The target is a YciI family protein from an unclassified Georgenia.

Target sequence: MAMRVLLQYLAGEVPEAERADNVAALWAWVDDLAARPEHVLTVAVGEGVRVSADGVGPAAGSVFGVSVVDVADLDAATALVRDWPELAYGGAVDARPELVR

Starting nanobody, numbered sequentially along the chain: QVQLQESGGGLVQPGGSLRLSCAASGSFVKILSSGWYRQTPGNQRELVATIYSGGRTNYADSLKGRFTISRENAENTVYLQMNSLKPEDTAIYYCKYLVLLSDRGPPPYWGQGTQVTVSS

This is the structural model for those sequences.
């Protein structure tokens, strides 16, 4: 494997009536990803806090999970996430390669 | 584009059975999930059942094992077998497909709706 990539899952706007189905789809998708040899870890996250010079407040942004994968290149990383279910609702996945020291 | 063809609804007596079907056609790379929602007047549509590409299923808790979702991959068709029907199952049933297209991520596609009426 040539590179380590951080996948950041960005929330879309899921209608309330479809939320439970979407959550089930996301977990099924993560289970399938976790069965692949490229998979290193996945963490689903909730609402968070931001620490800044102004103190502690609510975290901004729409990240609700991350994965780390080992892949040949960014094209391989994008191929892994093309079918991520929340894309249907305007969500997104940012794929960012690890910087090597 | 993707087109959905629904069938199988109608009027049935309490305790009866119906089988809904929904066939997908058009240009897509793969089906990620397919399933059924239902809606009564004045309410939001609610999940009935979904089957995902890996074969996992999800059912609304309230259906208590009376409904079974299945699919036929060769014909891109999802089925909902509804047994032991009760008057409270009366609703419009909408099929929903999530598909991967060749040039964009998966959009949701909805059927036009199929009326199921269980006589009171």
């Amino acid at each position: 494997m040539a590179m380590r990539v951080l996948l950041q899952y960005l929330a879309g706007e899921v209608p309330e009536a479809e939320r439970a189905d979407n959550v089930a789809a996301l977990w099924a998708w993560v289970d399938d990803l976790a069965a692949r040899p490229e998979h290193v870890l996945t963490v689903a996250v909730g609402e968070g806090v931001r620490v800044s010079a102004d103190g502690v407040g609510p975290a901004a942004g729409s990240v609700f999970g991350v994965s780390v994968v080992d892949v040949a290149d960014l094209d391989a990383a994008t191929a892994l996430v093309r079918d991520w279910p929340e894309l249907a609702y305007g969500g997104a996945v940012d794929a960012r390669p690890e910087l090597v020291r | 584009q993707v087109q959905l063809q629904e069938s199988g609804g109608g009027l049935v007596q309490p305790g009866g059975s119906l089988r809904l079907s929904c066939a997908a056609s058009g240009s897509f790379v793969k089906i990620l999930s397919s399933g059924w929602y239902r809606q009564t007047p004045g309410n939001q549509r609610e999940l009935v059942a979904t089957i995902y590409s890996g074969g996992r299923t999800n059912y609304a808790d309230s259906l208590k094992g009376r409904f079974t979702i299945s699919r036929e991959n060769a014909e891109n068709t999802v089925y909902l077998q509804m047994n032991s029907l009760k008057p409270e199952d009366t609703a419009i049933y909408y099929c929903k497909y999530l598909v991967l297209l060749s040039d964009r991520g998966p959009p949701p596609y909805w059927g036009q709706g199929t009326q199921v009426t269980v006589s009171s």

All structures and binding effects described here are computed, and none has been measured.

What does S102D do in the binder's CDR3?

Result: It is predicted to be neutral. S102 hydrogen-bonds through its backbone to target R82, whereas aspartate only grazes that arginine, forming no salt bridge despite its opposite charge. The starting design remains the reference, the best design so far.

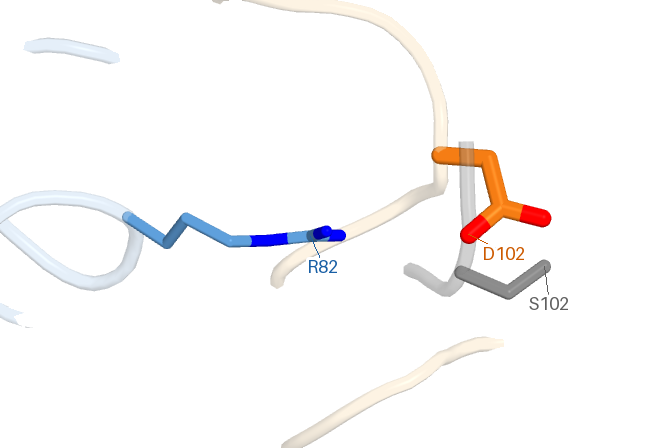
S102D beside target R82, with the old side chain gray, the new one orange and target residues blue. Dashes in these pictures mark polar contacts in a single prediction; a bond that most other predictions lack is treated as absent in the text.

How does Y52G in CDR2 fare?

Result: It scores far below the reference. The tyrosine hydrogen-bonds to target D21, including its backbone, and covers A24 and A25 on the same helix. Glycine has no side chain for either job, which may be why no reliable binding pose emerges.

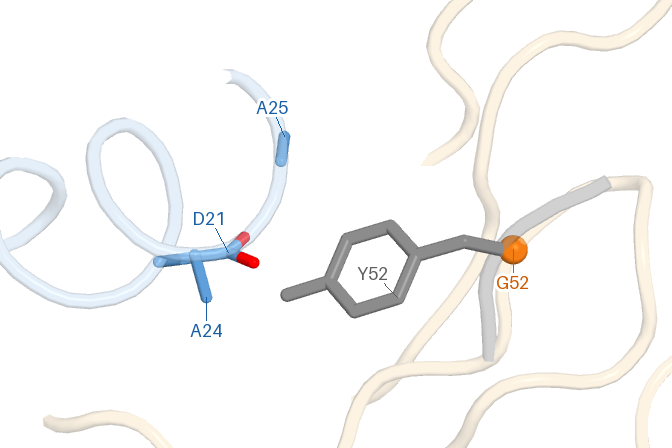
Y52G laid onto the earlier pose, with target D21, A24 and A25.

What about P106I in CDR3?

Result: The predicted affinity is essentially unchanged. Proline just brushes target A88, while isoleucine lies against D83, L87 and A88. Added contact alone does not guarantee a gain.

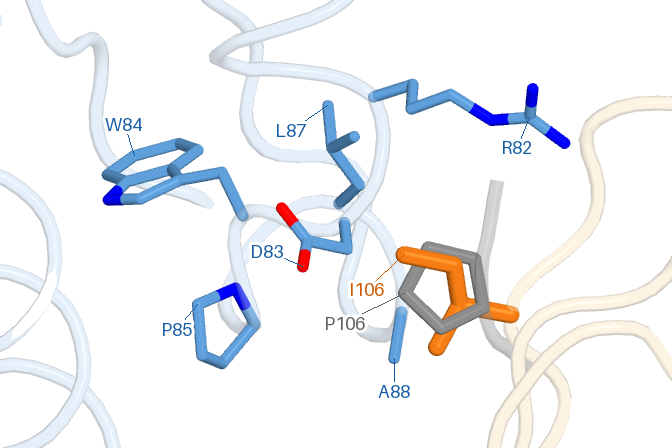
P106I with target R82 through P85, L87 and A88.

What happens with L100R+D103E, both in CDR3?

Result: The pair is expected to reduce affinity. L100 rested against target R82 and D103 lay at its fringe, but the mutant cannot be placed with confidence. An arginine next to R82 might be repelled, though the two replacements cannot be judged separately.

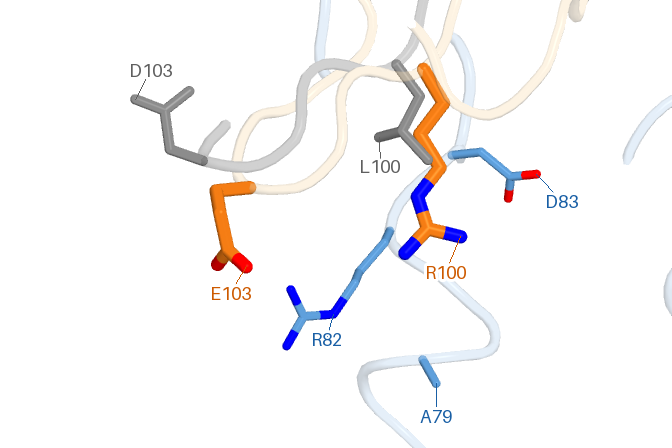
L100R+D103E with target A79, R82 and D83.

How does CDR2 respond to Y52E+R56P?

Result: The modelled interface deteriorates sharply, leaving no dependable pose. Y52 bonded to target D21, while R56 lay against A28 and formed salt bridges with D31 and D32. Glutamate brings negative charge toward an acidic helix, and proline removes a positive charge and constrains the backbone. Either could contribute.

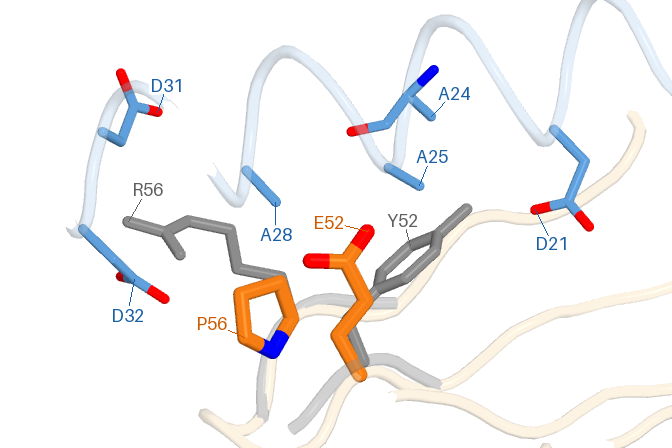
Y52E+R56P laid onto the earlier pose, with target D21, A24, A25, A28, D31 and D32.

What follows from P106T in CDR3?

Result: The predicted effect is positive. Threonine, like proline, only skims target A88, so the contacts do not explain the gain. This mutant becomes the reference.

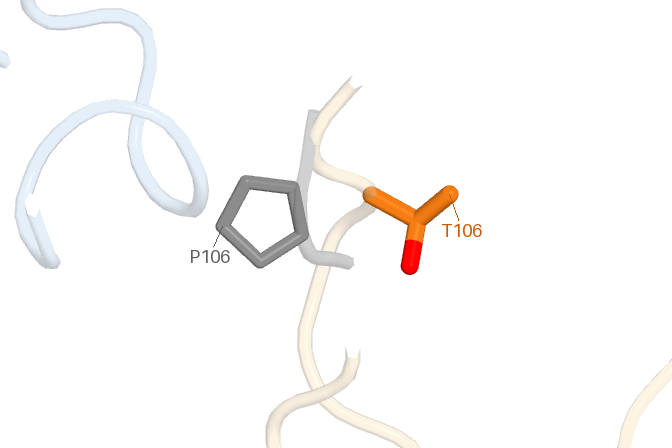
P106T with the old binder laid onto the new pose and no target residue close enough to draw.

What does L32I do in CDR1?

Result: It is expected to enhance affinity. Leucine sat against target D83, and isoleucine keeps that contact while also reaching P85. Branching closer to the backbone may fit this nonpolar side chain better against the proline ring. L32I joins P106T in the reference.

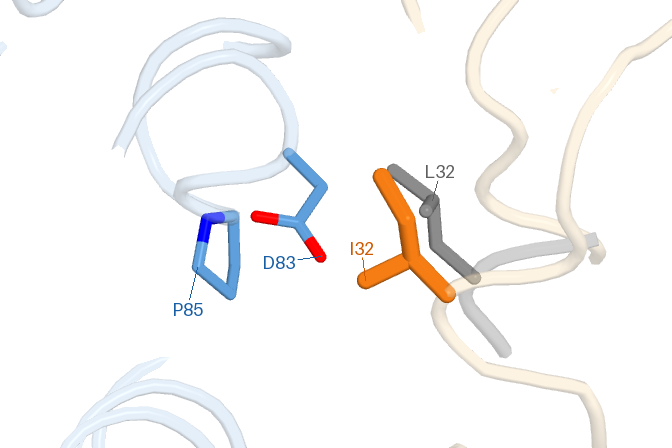
L32I with target D83 and P85.

And I32H at the same position?

Result: It is predicted to be strongly deleterious. Isoleucine's fit against target D83 and P85 gives way to an uncertain pose. The spot seems to prefer an aliphatic side chain to a flat, polar ring.

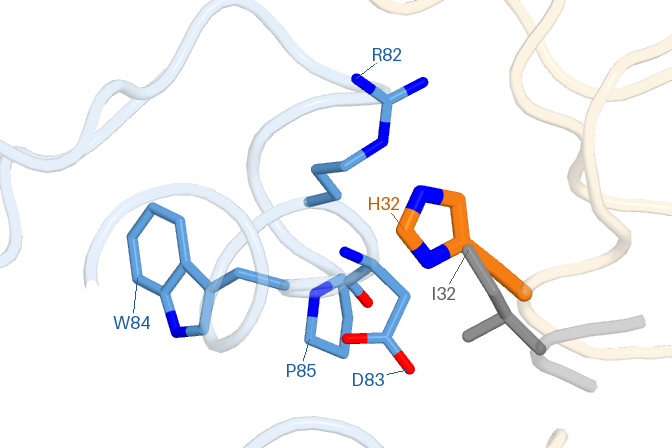
I32H with target R82, D83, W84 and P85.

How does T50V+T106P, spanning CDR2 and CDR3, compare?

Result: The mutant scores far below the reference. T50 touched target D21 and hydrogen-bonded to it, whereas neither V50 nor P106 holds a stable contact. Binder L47 also loses D21, and P108 loses Y89. Valine resembles threonine in shape but lacks the hydroxyl, making it the likelier cause, since the starting design tolerated P106. The pairing leaves that unproven.

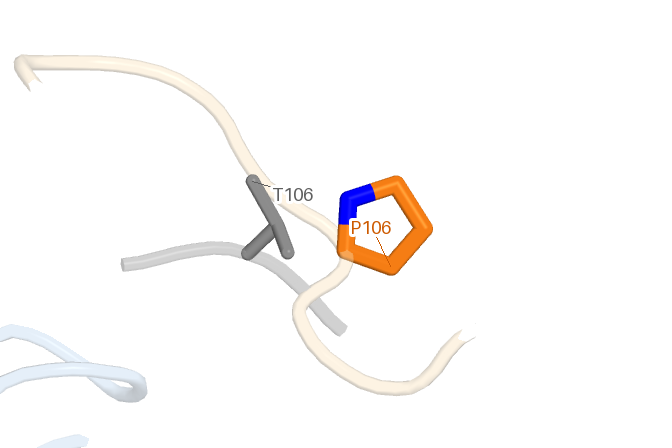
T106P with the old binder laid onto the new pose and no target residue close enough to draw.

What about T106P+P107K in CDR3?

Result: The modelled interface improves. The restored P106 settles against target D83, L87 and A88, while K107, like the proline it replaces, hardly reaches A88. Binder L98 picks up P85 and L100 picks up D83, although P108 loses Y89. The loop appears to reseat itself, but neither replacement can be credited alone. The new reference differs from the start by L32I+P107K.

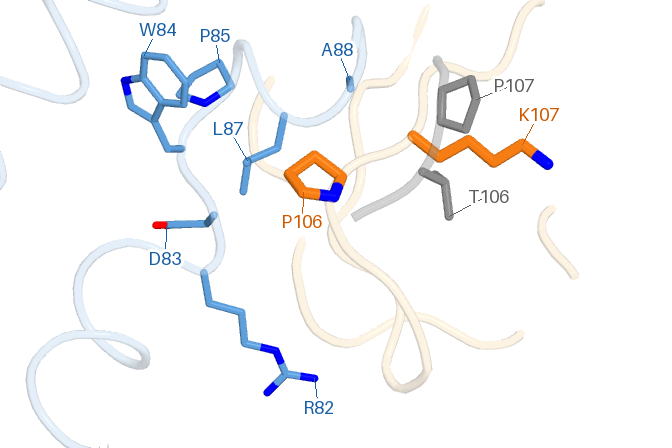
T106P+P107K with target R82 through P85, L87 and A88.

What comes of S53G+G105T, in CDR2 and CDR3?

Result: The predicted effect is strongly negative. S53 and G105 were only marginally in touch with target D32 and R82, respectively. Neither new residue keeps a lasting contact, and the binder adopts a different pose. Exchanging glycines alters backbone freedom, so changed loop shapes may be responsible.

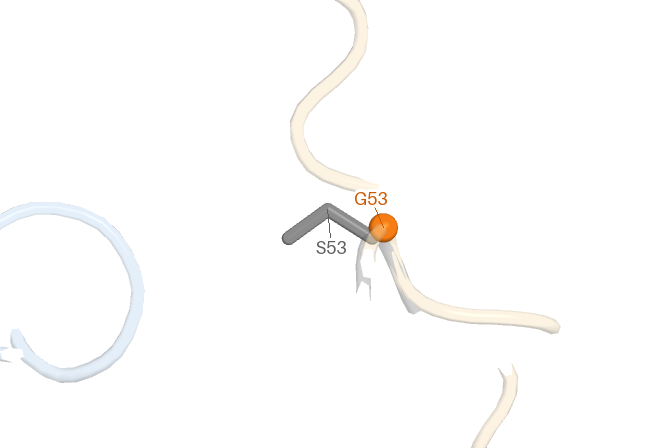
S53G with the old binder laid onto the new pose and no target residue close enough to draw.

How does G54N in CDR2 fare?

Result: It scores about level with the reference. Glycine scarcely met target D32, whereas asparagine lies against A28 and D32 and hydrogen-bonds to the A28 backbone. Binder R56 meanwhile loses its contact with A28, so gain and loss may cancel. The reference keeps G54.

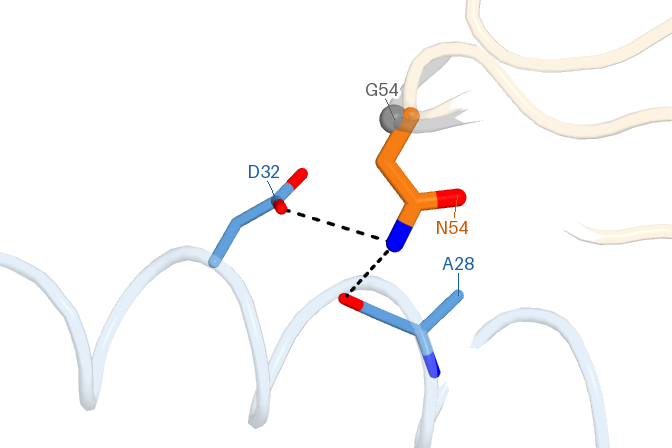
G54N with target A28 and D32.

What does R56S+S102T do across CDR2 and CDR3?

Result: The pair is predicted to be neutral. Serine gives up arginine's salt bridge to target D31 and only brushes A28, while T102 loses the backbone hydrogen bond to R82. Both interactions look dispensable, at least in this combination. The reference stays as it is.

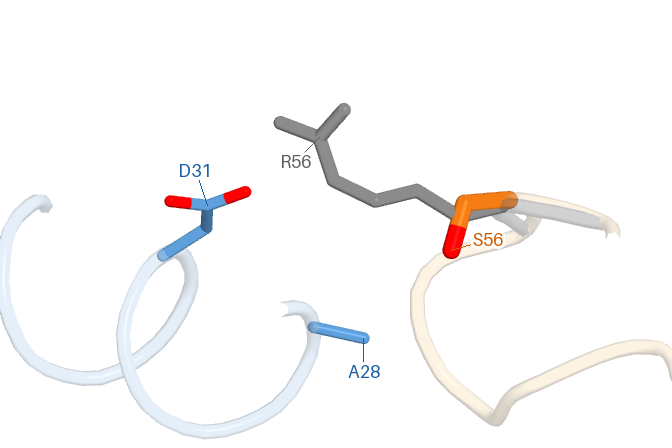
R56S with target A28 and D31.

What about L100H in CDR3?

Result: It is expected to reduce affinity greatly. Leucine lay across target R82 and D83, and with histidine no convincing pose is found. Together with the L100R mutant, this suggests that the position needs nonpolar contact, even though its partners carry charges.

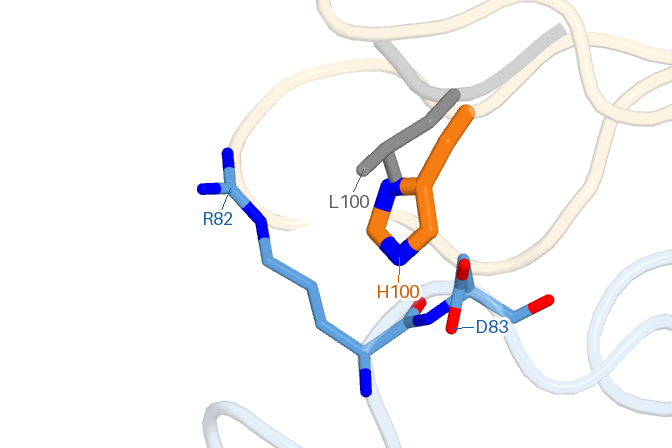
L100H laid onto the earlier pose, with target R82 and D83.

How does Y52M in CDR2 compare?

Result: The predicted effect is negative. Methionine still covers target A24 and A25, but loses A28 and the hydrogen bonds to D21. A new contact between binder K30 and target D83 does not make up for this. The setback is smaller than with glycine, suggesting that tyrosine's bulk and hydroxyl both matter.

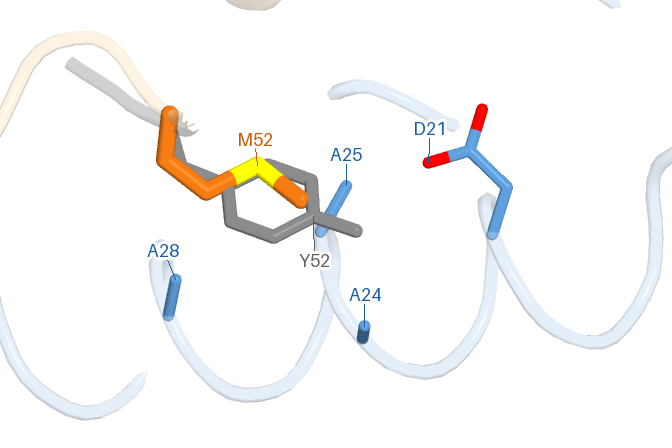
Y52M with target D21, A24, A25 and A28.

What happens with R56L in CDR2?

Result: It is predicted to be highly deleterious. Arginine lay along target A28 and paired with D31, while the leucine mutant has no trustworthy pose. Because serine was tolerated alongside S102T, the lost salt bridge is unlikely to be the whole explanation. A branched, nonpolar group may sit poorly beside the acidic D31 and D32.

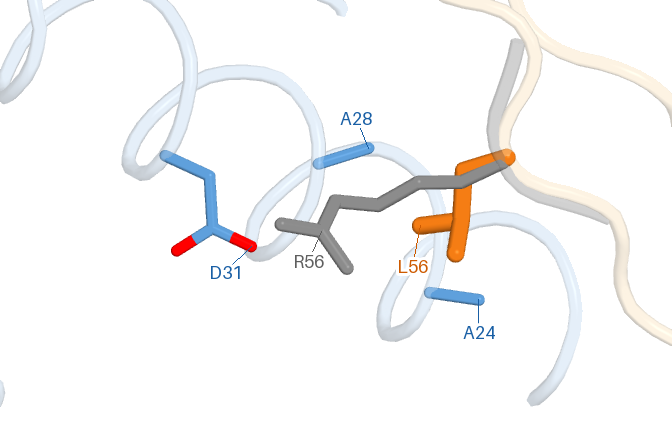
R56L laid onto the earlier pose, with target A24, A28 and D31.

The best design overall carries L32I+P107K, with proline back at position 106. It scores far above the start, and its interface is predicted with confidence.

Final sequence: QVQLQESGGGLVQPGGSLRLSCAASGSFVKIISSGWYRQTPGNQRELVATIYSGGRTNYADSLKGRFTISRENAENTVYLQMNSLKPEDTAIYYCKYLVLLSDRGPKPYWGQGTQVTVSS

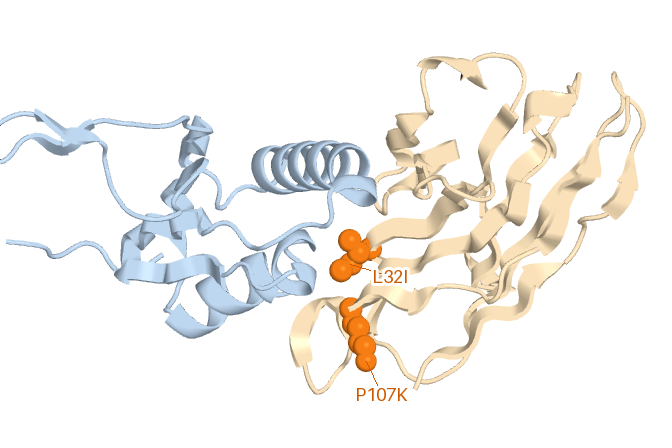
The final complex, with the target pale blue, the binder pale orange and side chains that differ from the start as orange spheres.

What, then, does this target want from a binder? Around its acidic helix, the predictions favor hydrogen-bond donors and positive charge. Binder Y37, T50 and Y52 bond to target D21, and K96 pairs with E18 and D21, although Y37 and K96 were never varied. Position 52 does best as tyrosine, which also covers the target's A24, A25 and A28. Position 56 accepts arginine or, apparently, a small polar residue.

Along the target's stretch from R82 to A88, the predictions favor nonpolar side chains on the binder: isoleucine at 32, leucine at 100, and a CDR3 that seats L98 and P106 against the surface, as in the design with K107. Binder K30 adds a salt bridge to target D83.

The predictions argue against histidine at binder position 32 or 100, leucine at 56, and the loss of tyrosine at 52. On the weaker evidence of paired replacements, they also discourage arginine at 100, removing the T50 hydroxyl, and disturbing S53 and G105 together.